A tyrosine on a loop, just ahead of a helix that carries a serine and a second tyrosine, is the landmark of this binding site. It belongs to a transposase from Cytophagales, and the sequence here may be only one domain of that protein.

Target sequence: MKRRHWSADEKLSILSEAEKEGITATIRKHGIYSNTFYQWKEKYGTGGKEALSSKHYKVDPEVKRLQKENQQLKQLLAEKELALRIKEELLKKSTVRRQTGL

The starting design, a minibinder of 92 residues: SNLMSRIFRRIFSRLSKEELIILLRRAQRGQDELLAGHNKEMKKLQNIEGDPPDEPSPEQREIADAGNAGILPIIEFFDSIILVAKDLIAEQ

All structures and outcomes below are computed predictions, and real binding may differ.

At the start, the binder's third helix meets that loop tyrosine, target Y33, along with target S34 and the stretch from E19 to T24. Its second helix lies against target Y38 and reaches target Q75 and L82, while the loop between these helices approaches target R3 and K43. Mutations are always in the binder, and each trial is made from and compared with the reference, the best design so far.

What happens with L83→I, where the third-helix leucine rests against target E21?

The variant ranks worse, and the prediction cannot place it reliably on the target. Isoleucine is as large as leucine but branches closer to the backbone, so shape or helix preference may matter here.

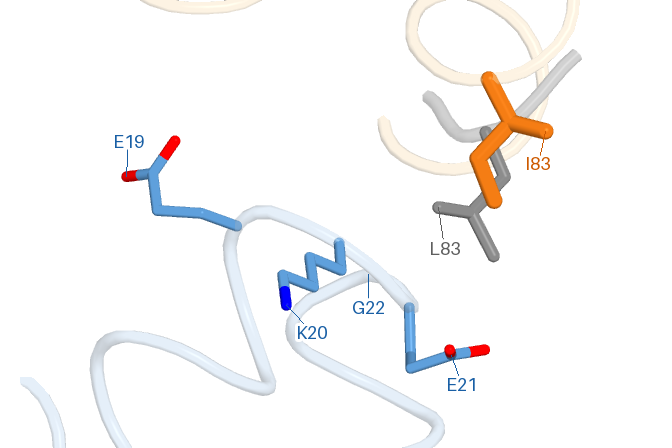
L83→I near target E19, K20, E21 and G22, with the old side chain in gray, the new one in orange and target residues in blue. Each close-up shows one of several predicted models, with close polar atoms joined by dashes; the text goes by what most predictions agree on, which may be fewer bonds.

How does D32→S fare, given that this second-helix aspartate forms a salt bridge with target K41?

It underperforms in silico, leaving the binding arrangement uncertain. Serine is short and neutral, and losing the charge pair is a plausible cause.

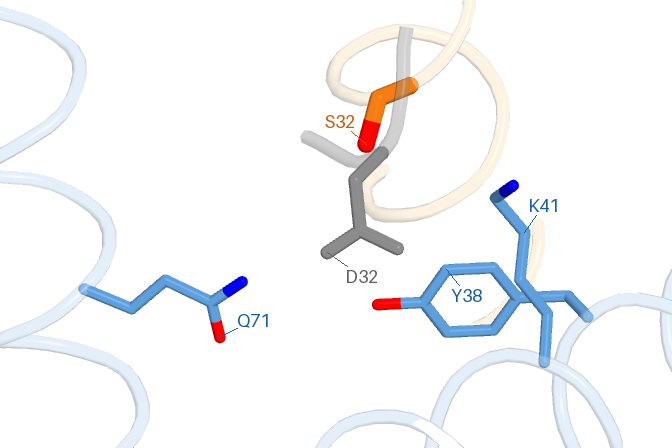
D32→S beside target Y38, K41 and Q71.

Binder K43, on the second helix, grazes target Q39. Binder D79, on the third, sits against target G22 and I23 and hydrogen-bonds to the backbone of I23 and T24 and to the T24 side chain. What follows from K43→F + D79→Q?

The pair is expected to reduce affinity greatly, and no dependable complex emerges. Aspartate is well suited to accepting hydrogen bonds from backbone amides at the start of a helix, which the longer, neutral glutamine may do poorly. The phenylalanine could also contribute.

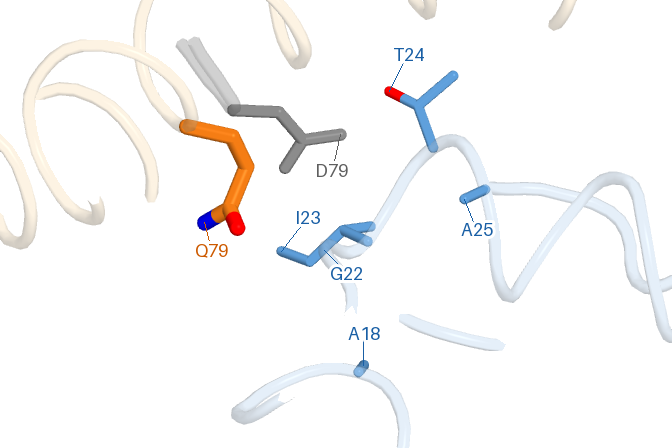
D79→Q with target G22, I23 and T24.

What about N39→W + N68→F? Binder N39, on the second helix, contacts target N35 and Y38, while N68, on the third, lies against target Y33 and hydrogen-bonds to the backbone and side chain of target S34.

This design ranks far worse and has no trustworthy placement. Phenylalanine cannot supply those hydrogen bonds, and both aromatic groups may crowd a polar patch, though their effects cannot be separated.

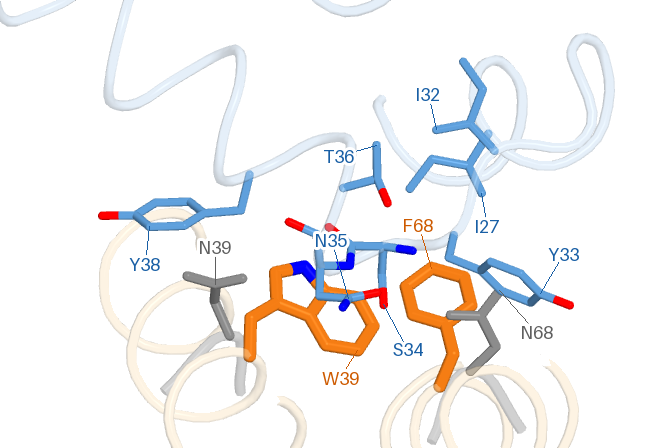
N39→W + N68→F laid onto the earlier design's pose, near target Y33, S34, N35 and Y38.

On the second helix, R29 leans on target Q75 and D32 pairs with target K41. Where does R29→H + D32→A rank?

It ranks worse. The binder shifts, with H29 against target A78 and A32 only brushing target Y38. Binder E33 picks up target Q75, but the loop loses its D51 hydrogen bond to target Q39 and its D54 contact with target R3. Both replacements of D32 remove a salt bridge, suggesting a shared cause, although the histidine may matter too.

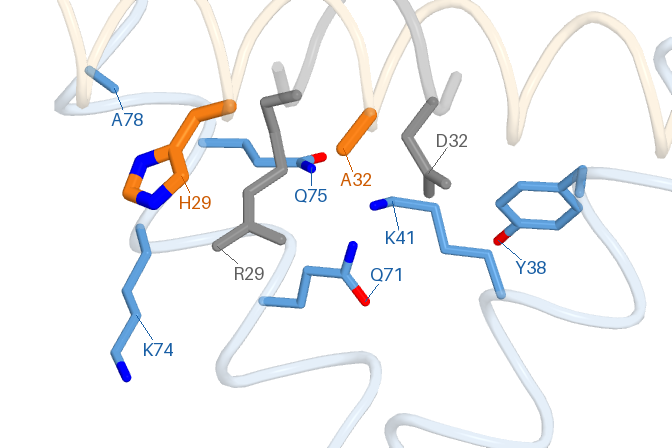
R29→H + D32→A among target Y38, K41, Q75 and A78.

Back at the leucine that touches target E21, what does L83→Y do?

It underperforms badly in silico, with no reliable pose to inspect. Together with the isoleucine result, this suggests that the spot is sensitive to shape and accommodates a large ring poorly.

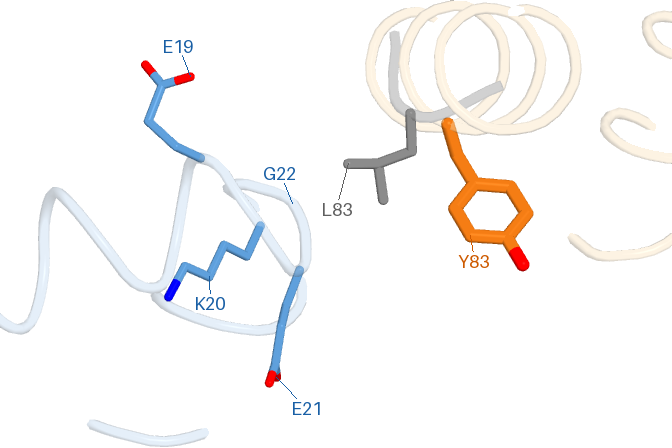
L83→Y near target E19, K20, E21 and G22.

What is the effect of A36→G, which removes a second-helix methyl group lying against target Y38?

The ranking hardly moves, and the starting design remains the reference. Glycine keeps only a faint contact with the tyrosine, so the methyl group seems to contribute little.

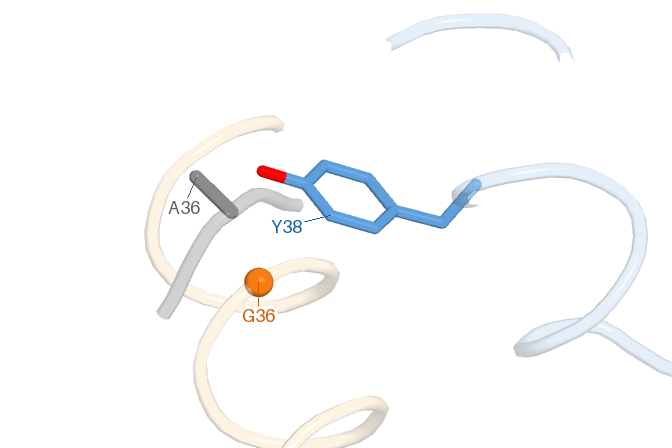
A36→G next to target Y38.

Binder I22, also on the second helix, rests on target L82. How does I22→V compare?

It outperforms the starting design in silico and becomes the reference. Valine contacts target A78 and E79 as well as L82. Binder E19, R26 and R29 gain contacts with target L82, Q75 and Q72, respectively, while binder N39 leaves target N35 and binder D54 leaves target R3. The smaller hydrophobic side chain may let the helices settle closer together.

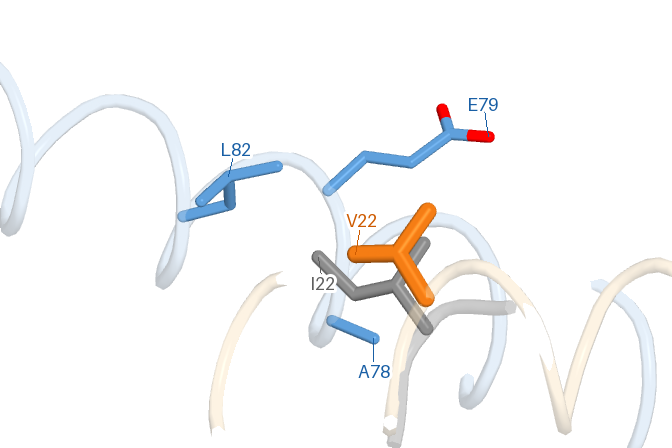
I22→V with target A78, E79 and L82, the old binder laid onto the new pose.

Binder S57, in the loop, has no lasting partner on the target, and I75, on the third helix, touches target I23. What comes of S57→E + I75→V?

The combination is expected to enhance affinity, and both mutations join V22 in the reference. E57 forms a salt bridge with target R3, and V75 stays against target I23. As the binder repositions, its D54 gains contact with target W6 and a salt bridge with target K11, and its N39 regains target N35. Binder E18 and E19 lose target L82, and E18 also loses a salt bridge with target R85. Extra negative charge plausibly suits the target's basic N-terminal stretch, but neither mutation is tested alone.

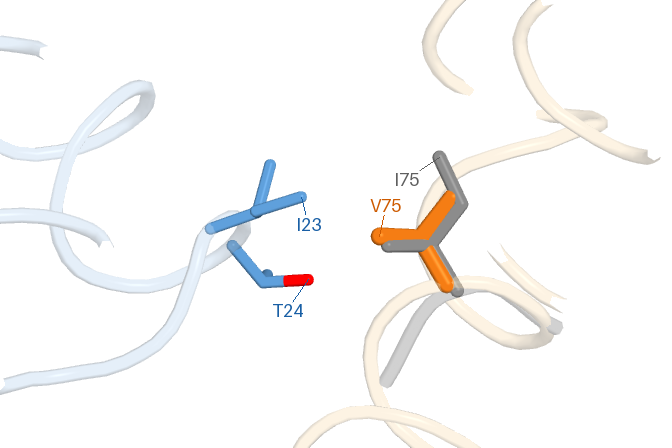
I75→V by target I23 and T24, with the old binder placed on the new pose.

How does N68→G + L83→M turn out, replacing the asparagine at target Y33 and S34 and the leucine at target E21?

Predicted affinity falls. Methionine still reaches target E21, but glycine scarcely meets target S34, and the hydrogen bonds there vanish. The binder moves, gaining contacts with target E81, E89 and K93 while its D51 loses the hydrogen bond to target Q39. The missing bonds or glycine's flexibility within a helix may be responsible, though a cost from methionine cannot be excluded.

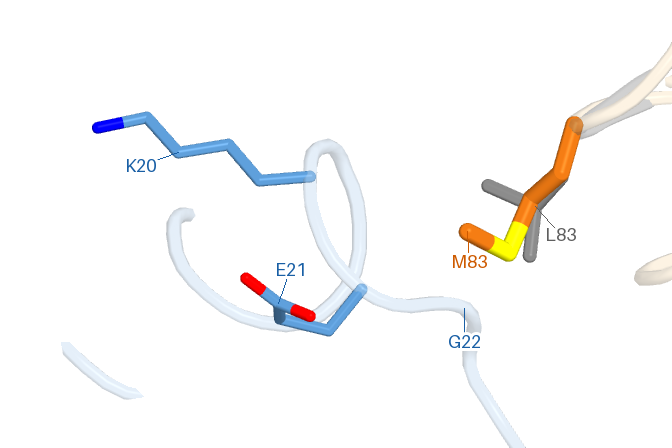
L83→M near target K20, E21 and G22, with the old binder overlaid on the new pose.

Third-helix E76 lies against target T24, hydrogen-bonds to it through the binder backbone and forms a salt bridge with target R28. What does E76→D change?

In ranking, almost nothing, so the reference keeps glutamate. Aspartate preserves the T24 interactions but lacks the salt bridge. In a shifted pose, binder V22 gains contact with target L82 and binder N39 loses target N35. The bridge appears dispensable, or else the rearrangement offsets its loss.

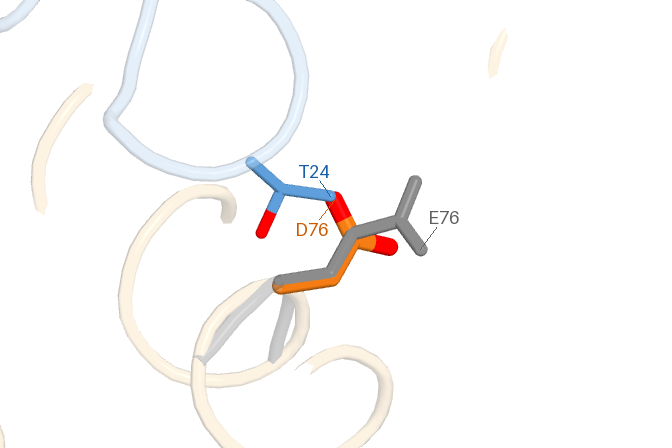
E76→D at target T24, the old binder laid onto the new pose.

In the loop, binder D54 touches target W6 and W40, pairs with target K11 and hydrogen-bonds to target T36 and W40. Binder E55 holds target R4 through a salt bridge and a hydrogen bond to its backbone. What results from D54→F + E55→Q?

The variant ranks far worse and cannot be positioned with confidence. Removing both negative charges probably weakens the match to this basic patch, and the bulky ring may add strain. The share of each mutation is unknown.

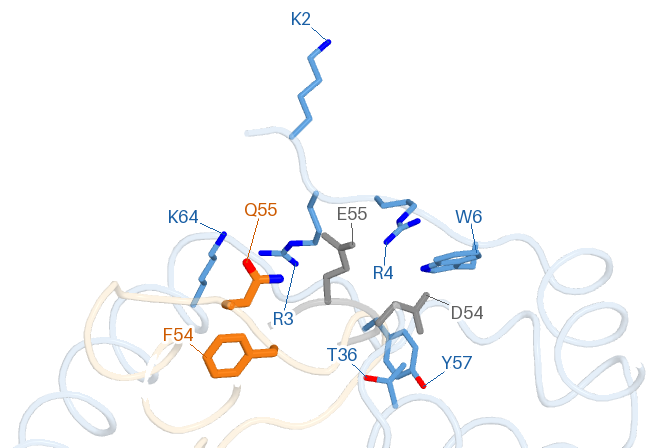
D54→F + E55→Q laid onto the earlier design's pose, near target R3, R4, W6 and T36.

What does N68→D do to the design, where the asparagine touches target Y33 and hydrogen-bonds to target S34?

It ranks better and is carried into the reference. Aspartate retains those interactions and also fits against S34, while binder E55 gains contact with target R3 and binder L83 with target G22. A likely explanation is that a carboxylate of nearly the same size is a better acceptor for the serine hydroxyl and the backbone amide at the start of this target helix.

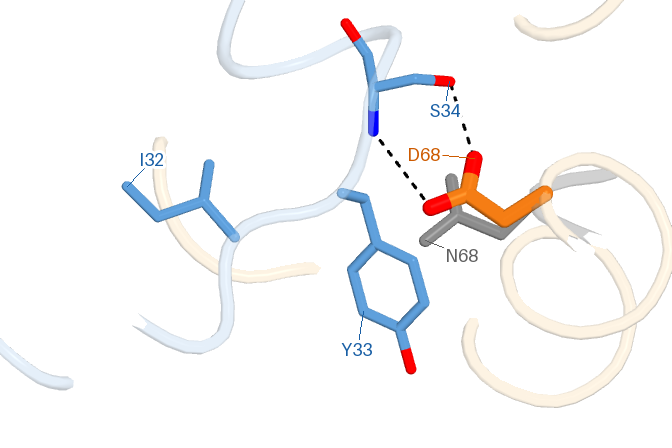
N68→D with target I32, Y33 and S34, the old binder superimposed on the new pose.

Neither R26 on the second helix nor D87 on the third now contacts the target consistently. How does R26→I + D87→E perform?

It matches the reference in silico and is not kept. I26 reaches target L82, E87 finds no stable partner, and binder L83 loses target G22. The added hydrophobic contact brings no evident net benefit.

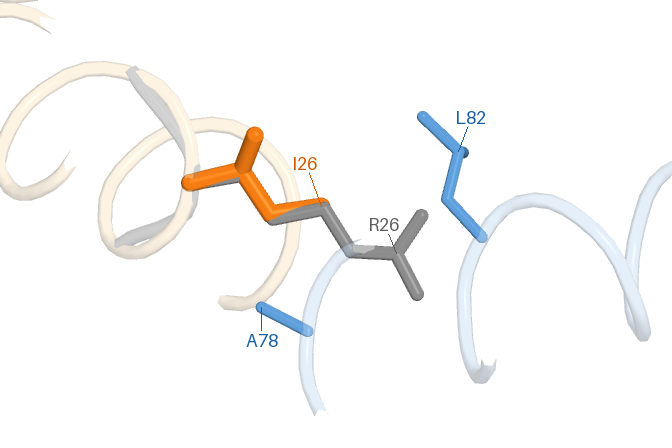
R26→I near target A78 and L82, with the old binder placed on the new pose.

And R61→K, at a third-helix arginine that just skims target Y33?

Expected affinity is essentially unchanged, and arginine stays. Lysine skims the tyrosine too, while the backbone of binder E55 gains a hydrogen bond to target R3 and binder L83 loses target G22. Either basic residue seems adequate at this edge.

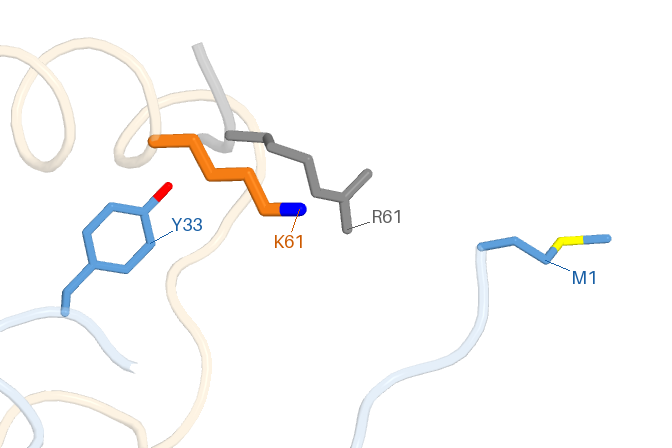
R61→K with target M1 and Y33.

What happens with D87→E alone, at the aspartate that lacks a regular target partner?

The design ranks about level with the reference, which is retained. Glutamate also stays unengaged, and binder L83 again loses target G22. Keeping the same charge outside the interface probably changes little.

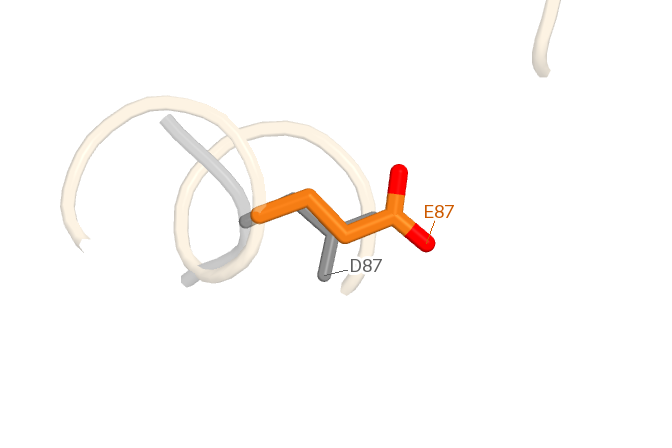
D87→E, with no target residue close enough to be drawn.

Binder D51, in the loop, forms a salt bridge with target K43, and D68 engages target Y33 and S34. How does D51→W + D68→H fare?

It underperforms by a wide margin in silico. W51 touches target K43 without the charge pair. H68 keeps the hydrogen bonds to target S34 and contacts target M1, I27 and Y33. The binder shifts, and its H38 trades a hydrogen bond to target S34 for contact with target N35, while binder D32 pairs with target K41 and binder L72 meets target R28. These gains do not explain the drop. Lost negative charge and added bulk, at either position, are plausible causes.

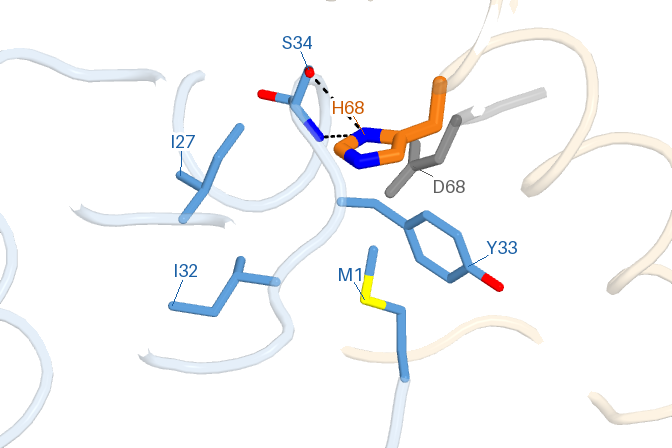
D68→H among target M1, I27, Y33 and S34.

The best design overall carries I22→V + S57→E + N68→D + I75→V. It ranks far better than the start, and its interface is predicted with confidence.

Final sequence: SNLMSRIFRRIFSRLSKEELIVLLRRAQRGQDELLAGHNKEMKKLQNIEGDPPDEPEPEQREIADAGDAGILPIVEFFDSIILVAKDLIAEQ

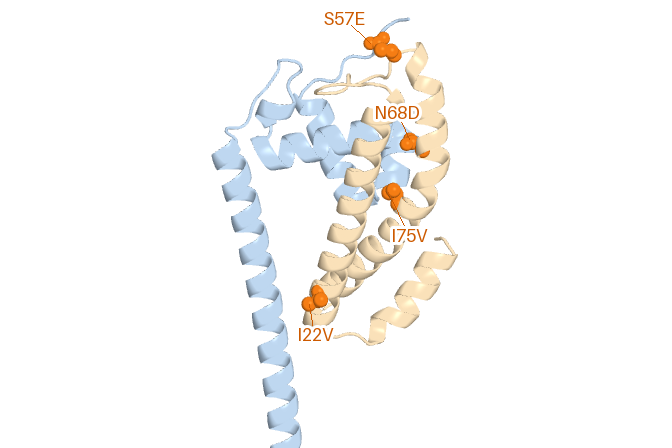
The final complex, with the target in pale blue, the binder in pale orange and side chains that differ from the start as orange spheres.

Against this target, the predictions favor short acidic side chains where target helices begin: binder D68 at target Y33 and S34, and probably binder D79 at target I23 and T24. They also favor an acidic loop, with binder D51, D54, E55 and E57 paired with target K43, K11, R4 and R3, respectively. Among these positions, only 68 is tested by a single mutation.

Around those polar anchors, the preferred hydrophobic residues are modest in size: binder V22 on target L82, V75 on target I23, L35 on target Y38, and L83 on target E21 and G22. Binder positions 26, 36, 61, 76 and 87 tolerate the mutations tried. The predictions argue against replacing L83, against removing the charge of D32 in the starting pose, and against combinations that strip hydrogen bonds or negative charge from the anchors or put bulky rings in their place.